# A Nanobody Interface with a CHY-Type Domain

The target was a CHY-type domain-containing protein from Chloroflexota.

Target sequence: MRATCQYRKRLSRCHRAAIAACVFCGRTFCPEHGLHYDDESDVCLREVCQAKRQDLVAHLAWRQAAIERSNRGFCGIPECDGERWGQCSKCHALFCERHLHDSEEKVRQGFAVFTRPASMCDHCLARNKLWSRR

Starting nanobody, numbered sequentially along its chain: QVQLQESGGGLVQPGGSLRLSCAASGSTFDIIVMGWYRQVPGKERELVATITDDGETYFADSARGRFTISRGNAKNTVYLQMNNLKPEDTAVYYCWSLDPYEMPIPTWGQGTQVTVSS

In silico complex, binder last:
Amino acid sequence: MRATCQYRKRLSRCHRAAIAACVFCGRTFCPEHGLHYDDESDVCLREVCQAKRQDLVAHLAWRQAAIERSNRGFCGIPECDGERWGQCSKCHALFCERHLHDSEEKVRQGFAVFTRPASMCDHCLARNKLWSRR
Amino acid sequence: QVQLQESGGGLVQPGGSLRLSCAASGSTFDIIVMGWYRQVPGKERELVATITDDGETYFADSARGRFTISRGNAKNTVYLQMNNLKPEDTAVYYCWSLDPYEMPIPTWGQGTQVTVSS
């Protein structure tokens, strides 16, 4: 027996058979309450999960473009002629000093979690608000 | 990149228990969901359980009440405790994870065989 759809609207739940689990929230969904995309990702119809899907697609295109620009010697920001200063710890493109900001990241190493200094470009910093939502 | 290493599969008699582990390594702190699917040869892959980074869990009806999923926050691991195993639980169990900064979406483990047979 497959799982049942966990999509909720107000106080009611769908009871149809689930066909997939949302890659962003883990909730299972039926064909009416989620989508299967060309990249093999399954995403439920919750507004936050659809927004995360759209943001991820945009981010991957951004990263490719930013890395290509930084490999040509420029800041990864479009139309910026600044010299490359450092690397964004999230997208890995290179940016000038104005477009790269001090930040922190958590790292797991064996059994320990610790915080270390990191650098993040404006694009990756802007994504944090969406990706912290549940 | 994230790498997933599964362990804990094996042969068990009906009514027995197994604990599957999935250890994530690499740049793992951005993982927001982990979970387990299983696949019986000739059948579609079936969701078993998921857990989010804030600890919410979801289970297939076939697993509800018999399986639990937990996360070792300090250890980059997710565990699937399977109790009261039945022959119909025989399958390859796959760990998976999602990281919003990396490809592919989602990342899959290699699978671990669980066989429930007398």
């Amino acid at each position: 027996m497959r799982a049942t759809c966990q999509y909720r609207k107000r106080l009611s739940r769908c009871h149809r058979a689930a066909i997939a689990a949302c890659v962003f929230c883990g909730r299972t969904f039926c064909p009416e309450h989620g989508l299967h995309y060309d990249d093999e990702s399954d995403v439920c119809l919750r507004e936050v999960c659809q927004a995360k899907r759209q943001d991820l697609v945009a981010h991957l295109a951004w990263r490719q473009a930013a890395i290509e620009r930084s490999n040509r010697g420029f800041c990864g920001i479009p139309e910026c002629d600044g010299e490359r200063w450092g690397q964004c710890s999230k997208c890995h493109a290179l940016f000038c000093e104005r477009h790269l900001h001090d930040s922190e990241e958590k790292v797991r190493q064996g059994f320990a979690v610790f915080t270390r200094p990191a650098s993040m470009c404006d694009h990756c910093l802007a994504r944090n608000k969406l990706w912290s939502r549940r | 990149q994230v790498q997933l290493q599964e362990s804990g599969g094996g042969l068990v008699q009906p009514g027995g228990s197994l604990r599957l582990s999935c250890a994530a390594s690499g740049s793992t702190f951005d993982i927001i969901v982990m979970g387990w699917y299983r696949q019986v040869p000739g059948k579609e892959r079936e969701l078993v359980a998921t857990i989010t980074d804030d600890g919410e869990t979801y289970f297939a009806d076939s697993a509800r009440g018999r399986f639990t999923i937990s996360r070792g926050n300090a250890k980059n691991t997710v565990y699937l405790q399977m109790n009261n195993l039945k022959p119909e639980d025989t399958a390859v169990y796959y760990c998976w994870s999602l990281d919003p900064y990396e490809m592919p979406i989602p990342t899959w483990g290699q699978g671990t065989q669980v066989t429930v047979s007398s």

Every structure and outcome here reflects a computational prediction of the interface, not a laboratory measurement.

## CDR1 with the other loops

The first mutant combined F to D at position 29 in CDR1 with D to N at position 53 in CDR2, and was predicted to be harmless. Originally, F29 lay against target K106 and R108, while D53 formed a salt bridge with target R134. The mutant could not be placed reliably, leaving its contacts unknown. The starting design remained the template, the design on which the next mutant was built.

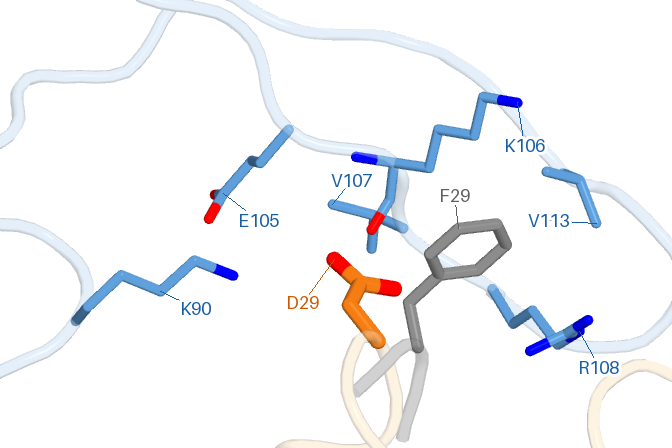
F to D at position 29, overlaid on the earlier pose near target K106 and R108, with the old side chain gray, the new orange and target residues blue. Each close-up shows one of several predicted models, with close polar atoms joined by dashes; the text follows the consensus of the predictions, so the two can differ.

Changing F to P at position 29 and Y to P at position 101, in CDR3, also appeared harmless. P29 kept target K106 but lost R108. P101 exchanged the tyrosine's contacts with target K90 and N128 for packing against W131, and took over a backbone hydrogen bond to target R127 from binder P100. Gains and losses may have balanced, and the template stayed.

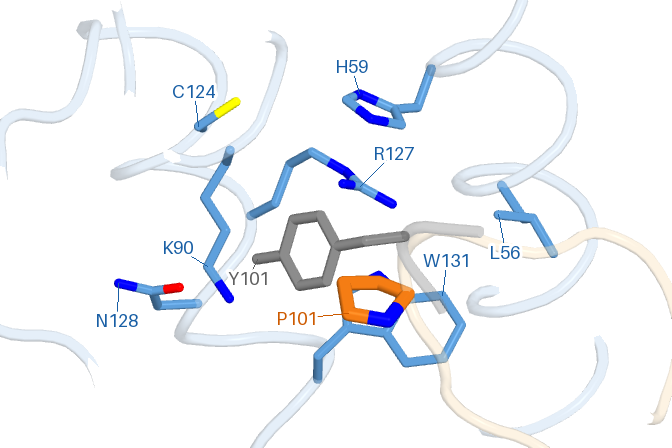
Y to P at position 101, among target K90, R127, N128 and W131.

Together, F to D at position 29 and L to M at position 98, in CDR3, were predicted to be very helpful. D29 formed a salt bridge with target R116, plausibly suiting this basic region better than phenylalanine. The more flexible M98 kept leucine's hydrophobic partners, target V23 and F24. Binder E102 gained a hydrogen bond to target H92, although those to target R127 and N128 disappeared. Neither substitution could be credited alone, and both entered the template.

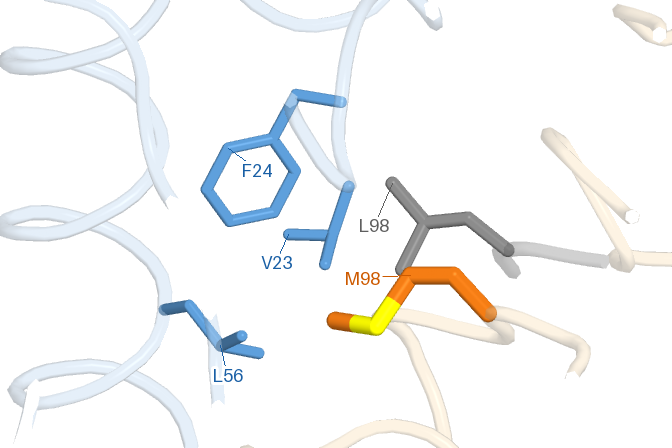
L to M at position 98, beside target V23, F24 and L56.

The prediction for D to E at position 29 with P to V at position 106, in CDR3, was harmful. E29 kept the charge but only grazed target R116, suggesting that side-chain length mattered. V106 lost proline's contacts with target V23 and S41 and found no stable replacement. Either loss could have been responsible, and the pair was dropped.

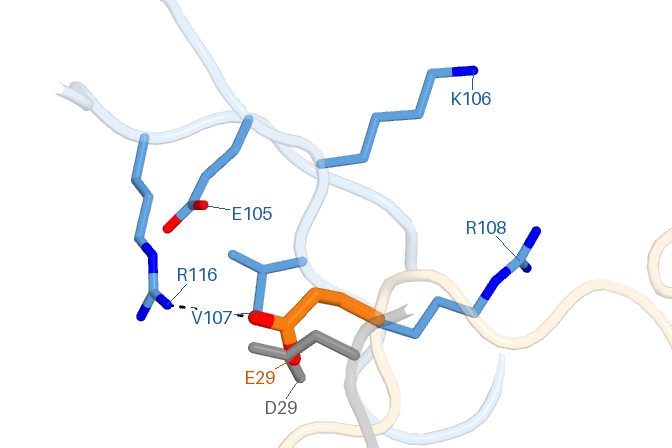
D to E at position 29, near target K106, R108 and R116.

## Along CDR3

Reverting M to L at position 98 while changing I to L at position 105 was predicted to be very harmful. In the template, M98 touched target V23 and F24, and I105 touched target D39. Although both substitutions preserved hydrophobic character, no dependable arrangement of the complex emerged, so contacts could not identify the cause.

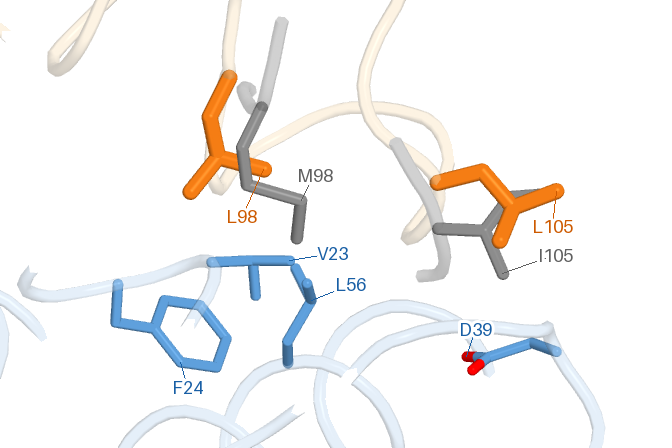
M to L at position 98 and I to L at position 105, with target V23, F24, D39 and L56.

A mutant carrying P to D at position 100 and P to V at position 106 likewise came out as very harmful. P100 had rested against target L56 and W131, and P106 against target V23 and S41. The new placement was uncertain. Removing the prolines may have loosened the loop, or aspartate may have been poorly suited to nonpolar neighbours.

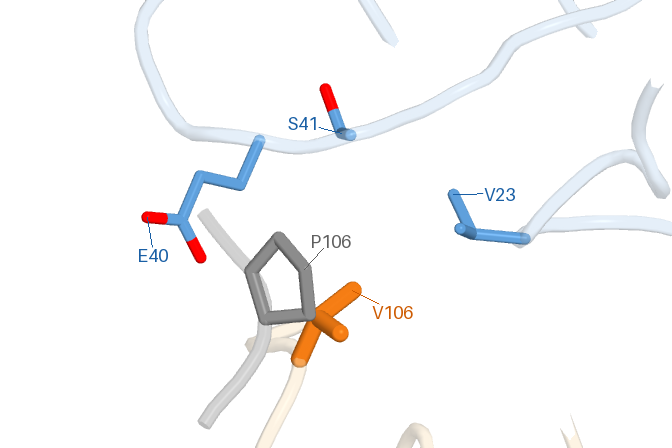
P to V at position 106, beside target V23, E40 and S41.

On its own, M to I at position 103 was predicted to be very harmful. Both side chains merely brushed target L56. Binder E102 lost its hydrogen bond to target H92, but binder Y101 regained one to target N128. These exchanges did not explain so large an effect, though isoleucine's branching near the backbone might have constrained the loop. The template kept M103.

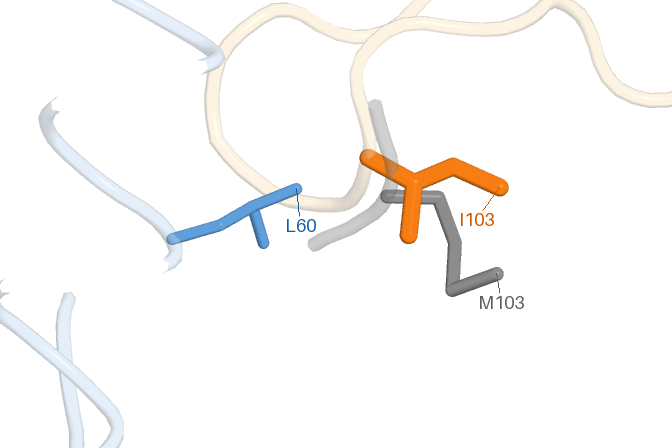
M to I at position 103, near target L60.

## Positions 33 and 28 in CDR1

Substituting V to Y at position 33 was very harmful in the prediction. Valine had fitted against target F24, C25 and G26, whereas tyrosine hydrogen-bonded to target K52 in a shifted complex. Binder I32 lost target F24, and framework L47 lost target A20 and T28. The ring was probably too large for the original site, and it was not retained.

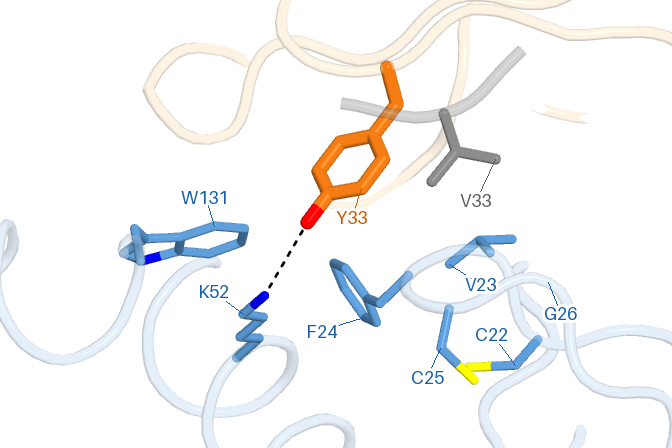
V to Y at position 33, with target F24, C25, G26 and K52.

T to I at position 28 was predicted to be helpful. Neither residue made a persistent contact with the target, and the only noted difference was that binder D61 no longer touched target A3. The contacts offered no explanation for the gain. I28 joined the template.

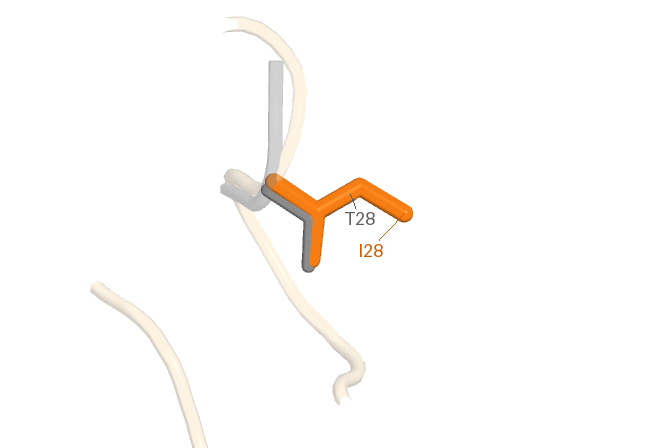
T to I at position 28, with no target residue close enough to be drawn.

For V to T at position 33, the predicted effect was very harmful. Threonine is about the size of valine but carries a hydroxyl, and it replaced packing along target V23 to G26 with a hydrogen bond to the F24 backbone. In the binder framework, Y37 lost its hydrogen bond to target A21 and L47 lost target A20. Accommodating the polar group may have disturbed the neighbouring interface in this template, which kept its valine.

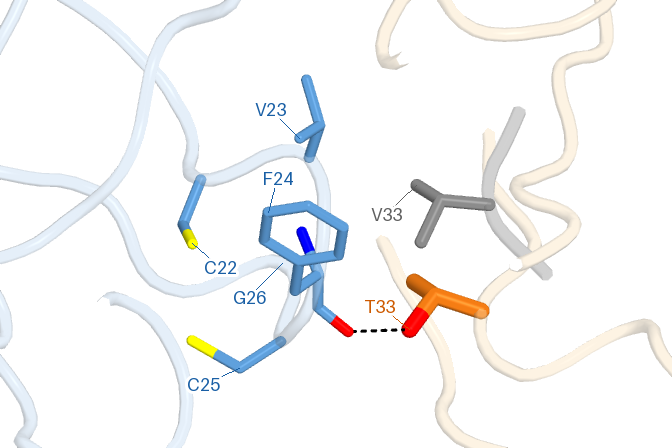
V to T at position 33, beside target C22 through G26.

## The far end of CDR3 and the central patch

E to D at position 102 was predicted to be harmless. The shorter residue kept a backbone hydrogen bond to target R63 and a hydrogen bond to target H92, but gave up the salt bridge with R63. That bridge apparently contributed little, as is common for exposed charge pairs. The template was unchanged.

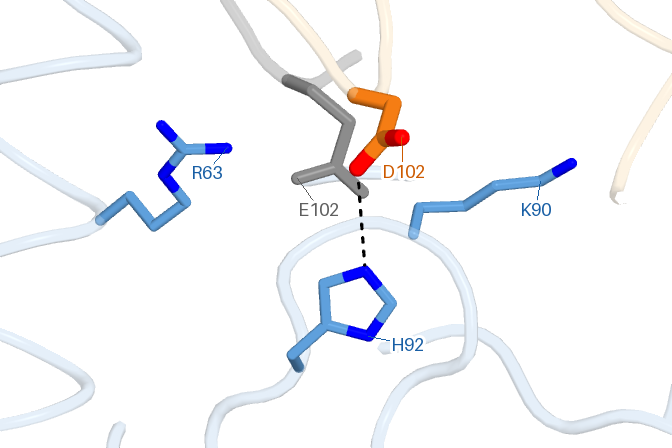
E to D at position 102, near target R63, K90 and H92.

Pairing I to F at position 105 with P to L at position 106 was predicted to be helpful. F105 kept target D39 and also reached L56 and L60, helical residues offering a hydrophobic surface to the ring. L106 touched target E40 and S41, where proline had touched V23 and S41. Binder M103 gained target L60 and binder W108 hydrogen-bonded to target E40, while binder E102 lost its bonds to target R63 and H92. Broader packing probably outweighed those losses, and both substitutions were carried forward.

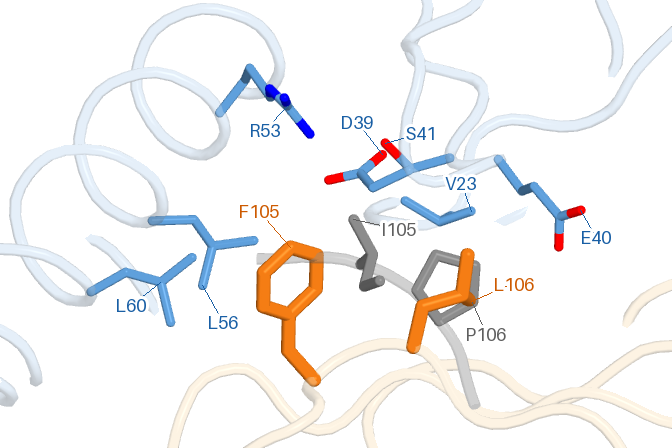
I to F at position 105 and P to L at position 106, with the old binder overlaid on the new pose near target D39, E40, S41, L56 and L60.

Repeated on this template, V to T at position 33 was predicted to be harmless. T33 gave up some of valine's packing but still touched target V23, and hydrogen-bonded to the backbones of V23 and F24. This time the framework contacts survived, suggesting that tolerance of the hydroxyl depended on the surrounding interface. With no gain, V33 stayed.

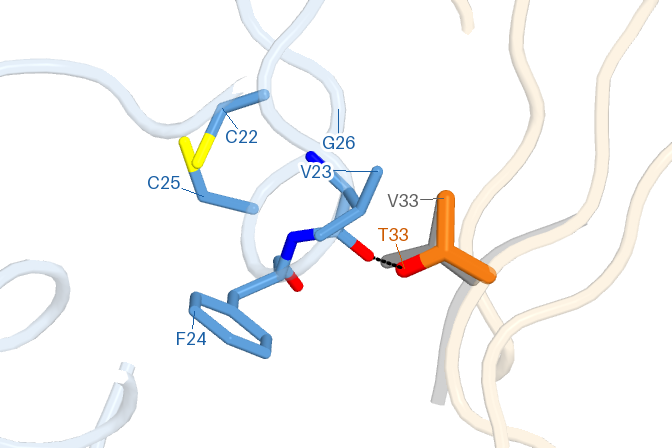
V to T at position 33, with target V23, F24, C25 and G26.

## Around the rim of the interface

D to F at position 29 with L to V at position 106 was predicted to be very harmful. In this template, D29 lay against target E105 and K106 and hydrogen-bonded to the K106 backbone. F29 offered only packing, against target K106, R108 and V113. The shorter V106 traded target E40 for V23, and binder W108 lost its bond to E40. Binder I32 also left target F24 and W131, so the damage may have been spread across several sites.

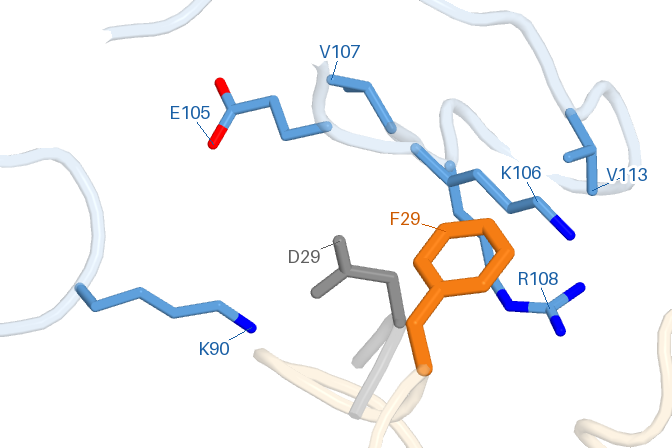
D to F at position 29, among target E105, K106, R108 and V113.

The combination of Y to K at position 58, in CDR2, and Y to R at position 101 also emerged as very harmful. Y58 had covered target Q6, G26 and R27, whereas K58 kept only G26 and brought a positive charge close to R27. R101 preserved contacts with target K90 and N128 but lost W131. Charge repulsion and reduced aromatic packing were both plausible causes, and the template kept both tyrosines.

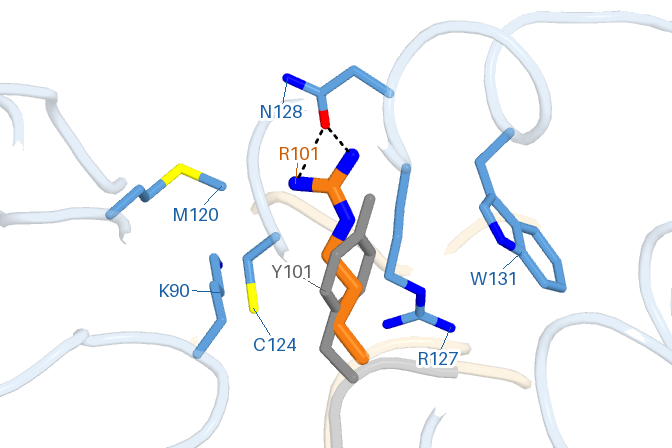
Y to R at position 101, near target K90, N128 and W131.

With D to E at position 29 and L to F at position 106, the prediction was again very harmful. E29 reproduced aspartate's contacts with target E105 and K106. F106 kept target S41 but lost E40, as did binder W108, while binder M98 lost target V23 and binder F105 lost target D39. This pattern suggested that the bulky ring disturbed CDR3, although a cost from E29 could not be excluded.

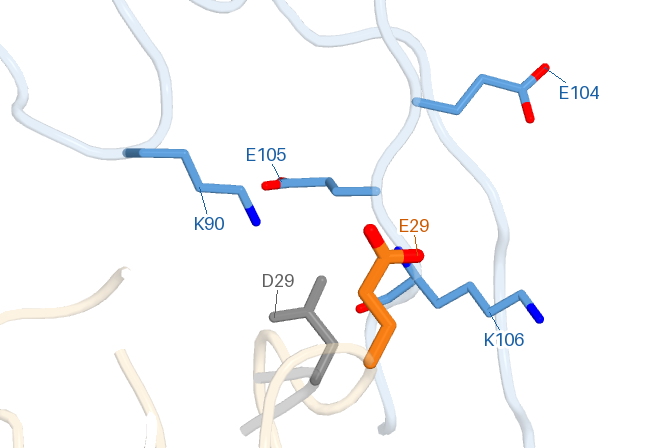
D to E at position 29, beside target E105 and K106.

Y to W at position 58 plus P to T at position 100 was predicted to be very harmful. T100 maintained proline's contacts with target R127 and W131. W58, however, lay against target A20, A21 and T28 instead of Q6, G26 and R27. The nanobody shifted, and its V33 lost target F24 and C25. The larger ring may have driven this movement, but it was not tested alone.

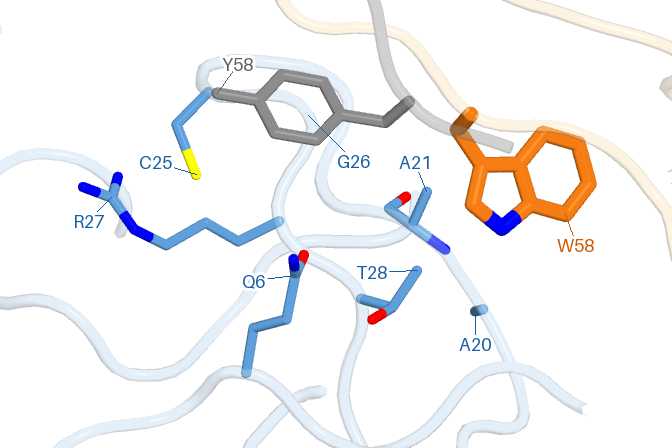
Y to W at position 58, with target Q6, A20, A21, G26, R27 and T28.

## The interface as a whole

The best design carried T to I at position 28, F to D at position 29, L to M at position 98, I to F at position 105 and P to L at position 106. It was predicted to be far better than the start, with a confidently modelled interface.

Final sequence: QVQLQESGGGLVQPGGSLRLSCAASGSIDDIIVMGWYRQVPGKERELVATITDDGETYFADSARGRFTISRGNAKNTVYLQMNNLKPEDTAVYYCWSMDPYEMPFLTWGQGTQVTVSS

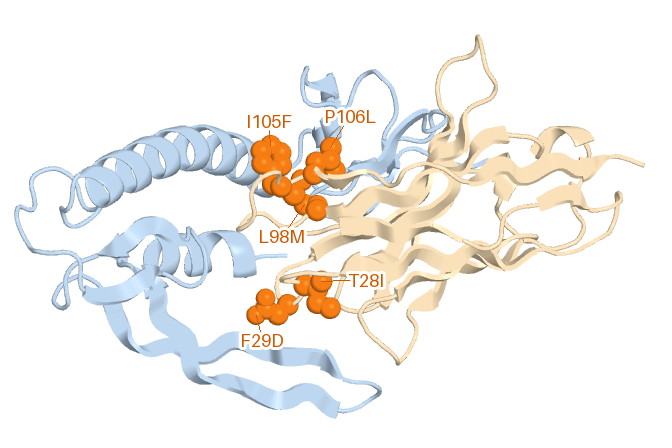
The final complex, with the target pale blue, the binder pale orange and side chains that differ from the start as orange spheres.

The predictions favored a binder that covered target V23 to G26 with hydrophobic side chains: I32, a compact V33, W96 and M98. Around them, binder Y37, L47 and Y58 met the adjoining strands, while P100 and Y101 lay against target W131. An aromatic residue at position 105, paired with leucine at 106, extended the interface over target L56, L60 and E40.

Acidic residues suited the target's basic edges, with binder D29 near target K106, D30 at target K90, and D53 and D54 at target R134. The support for D29 and M98 came only from paired substitutions, whereas I28 helped alone without an evident contact.

The predictions disfavored tyrosine at binder position 33 and isoleucine at 103, and tolerated threonine at 33 in only one of two templates. On the weaker evidence of paired substitutions, they also argued against glutamate at 29, lysine or tryptophan at 58, aspartate or threonine at 100, arginine at 101, and valine or phenylalanine at 106.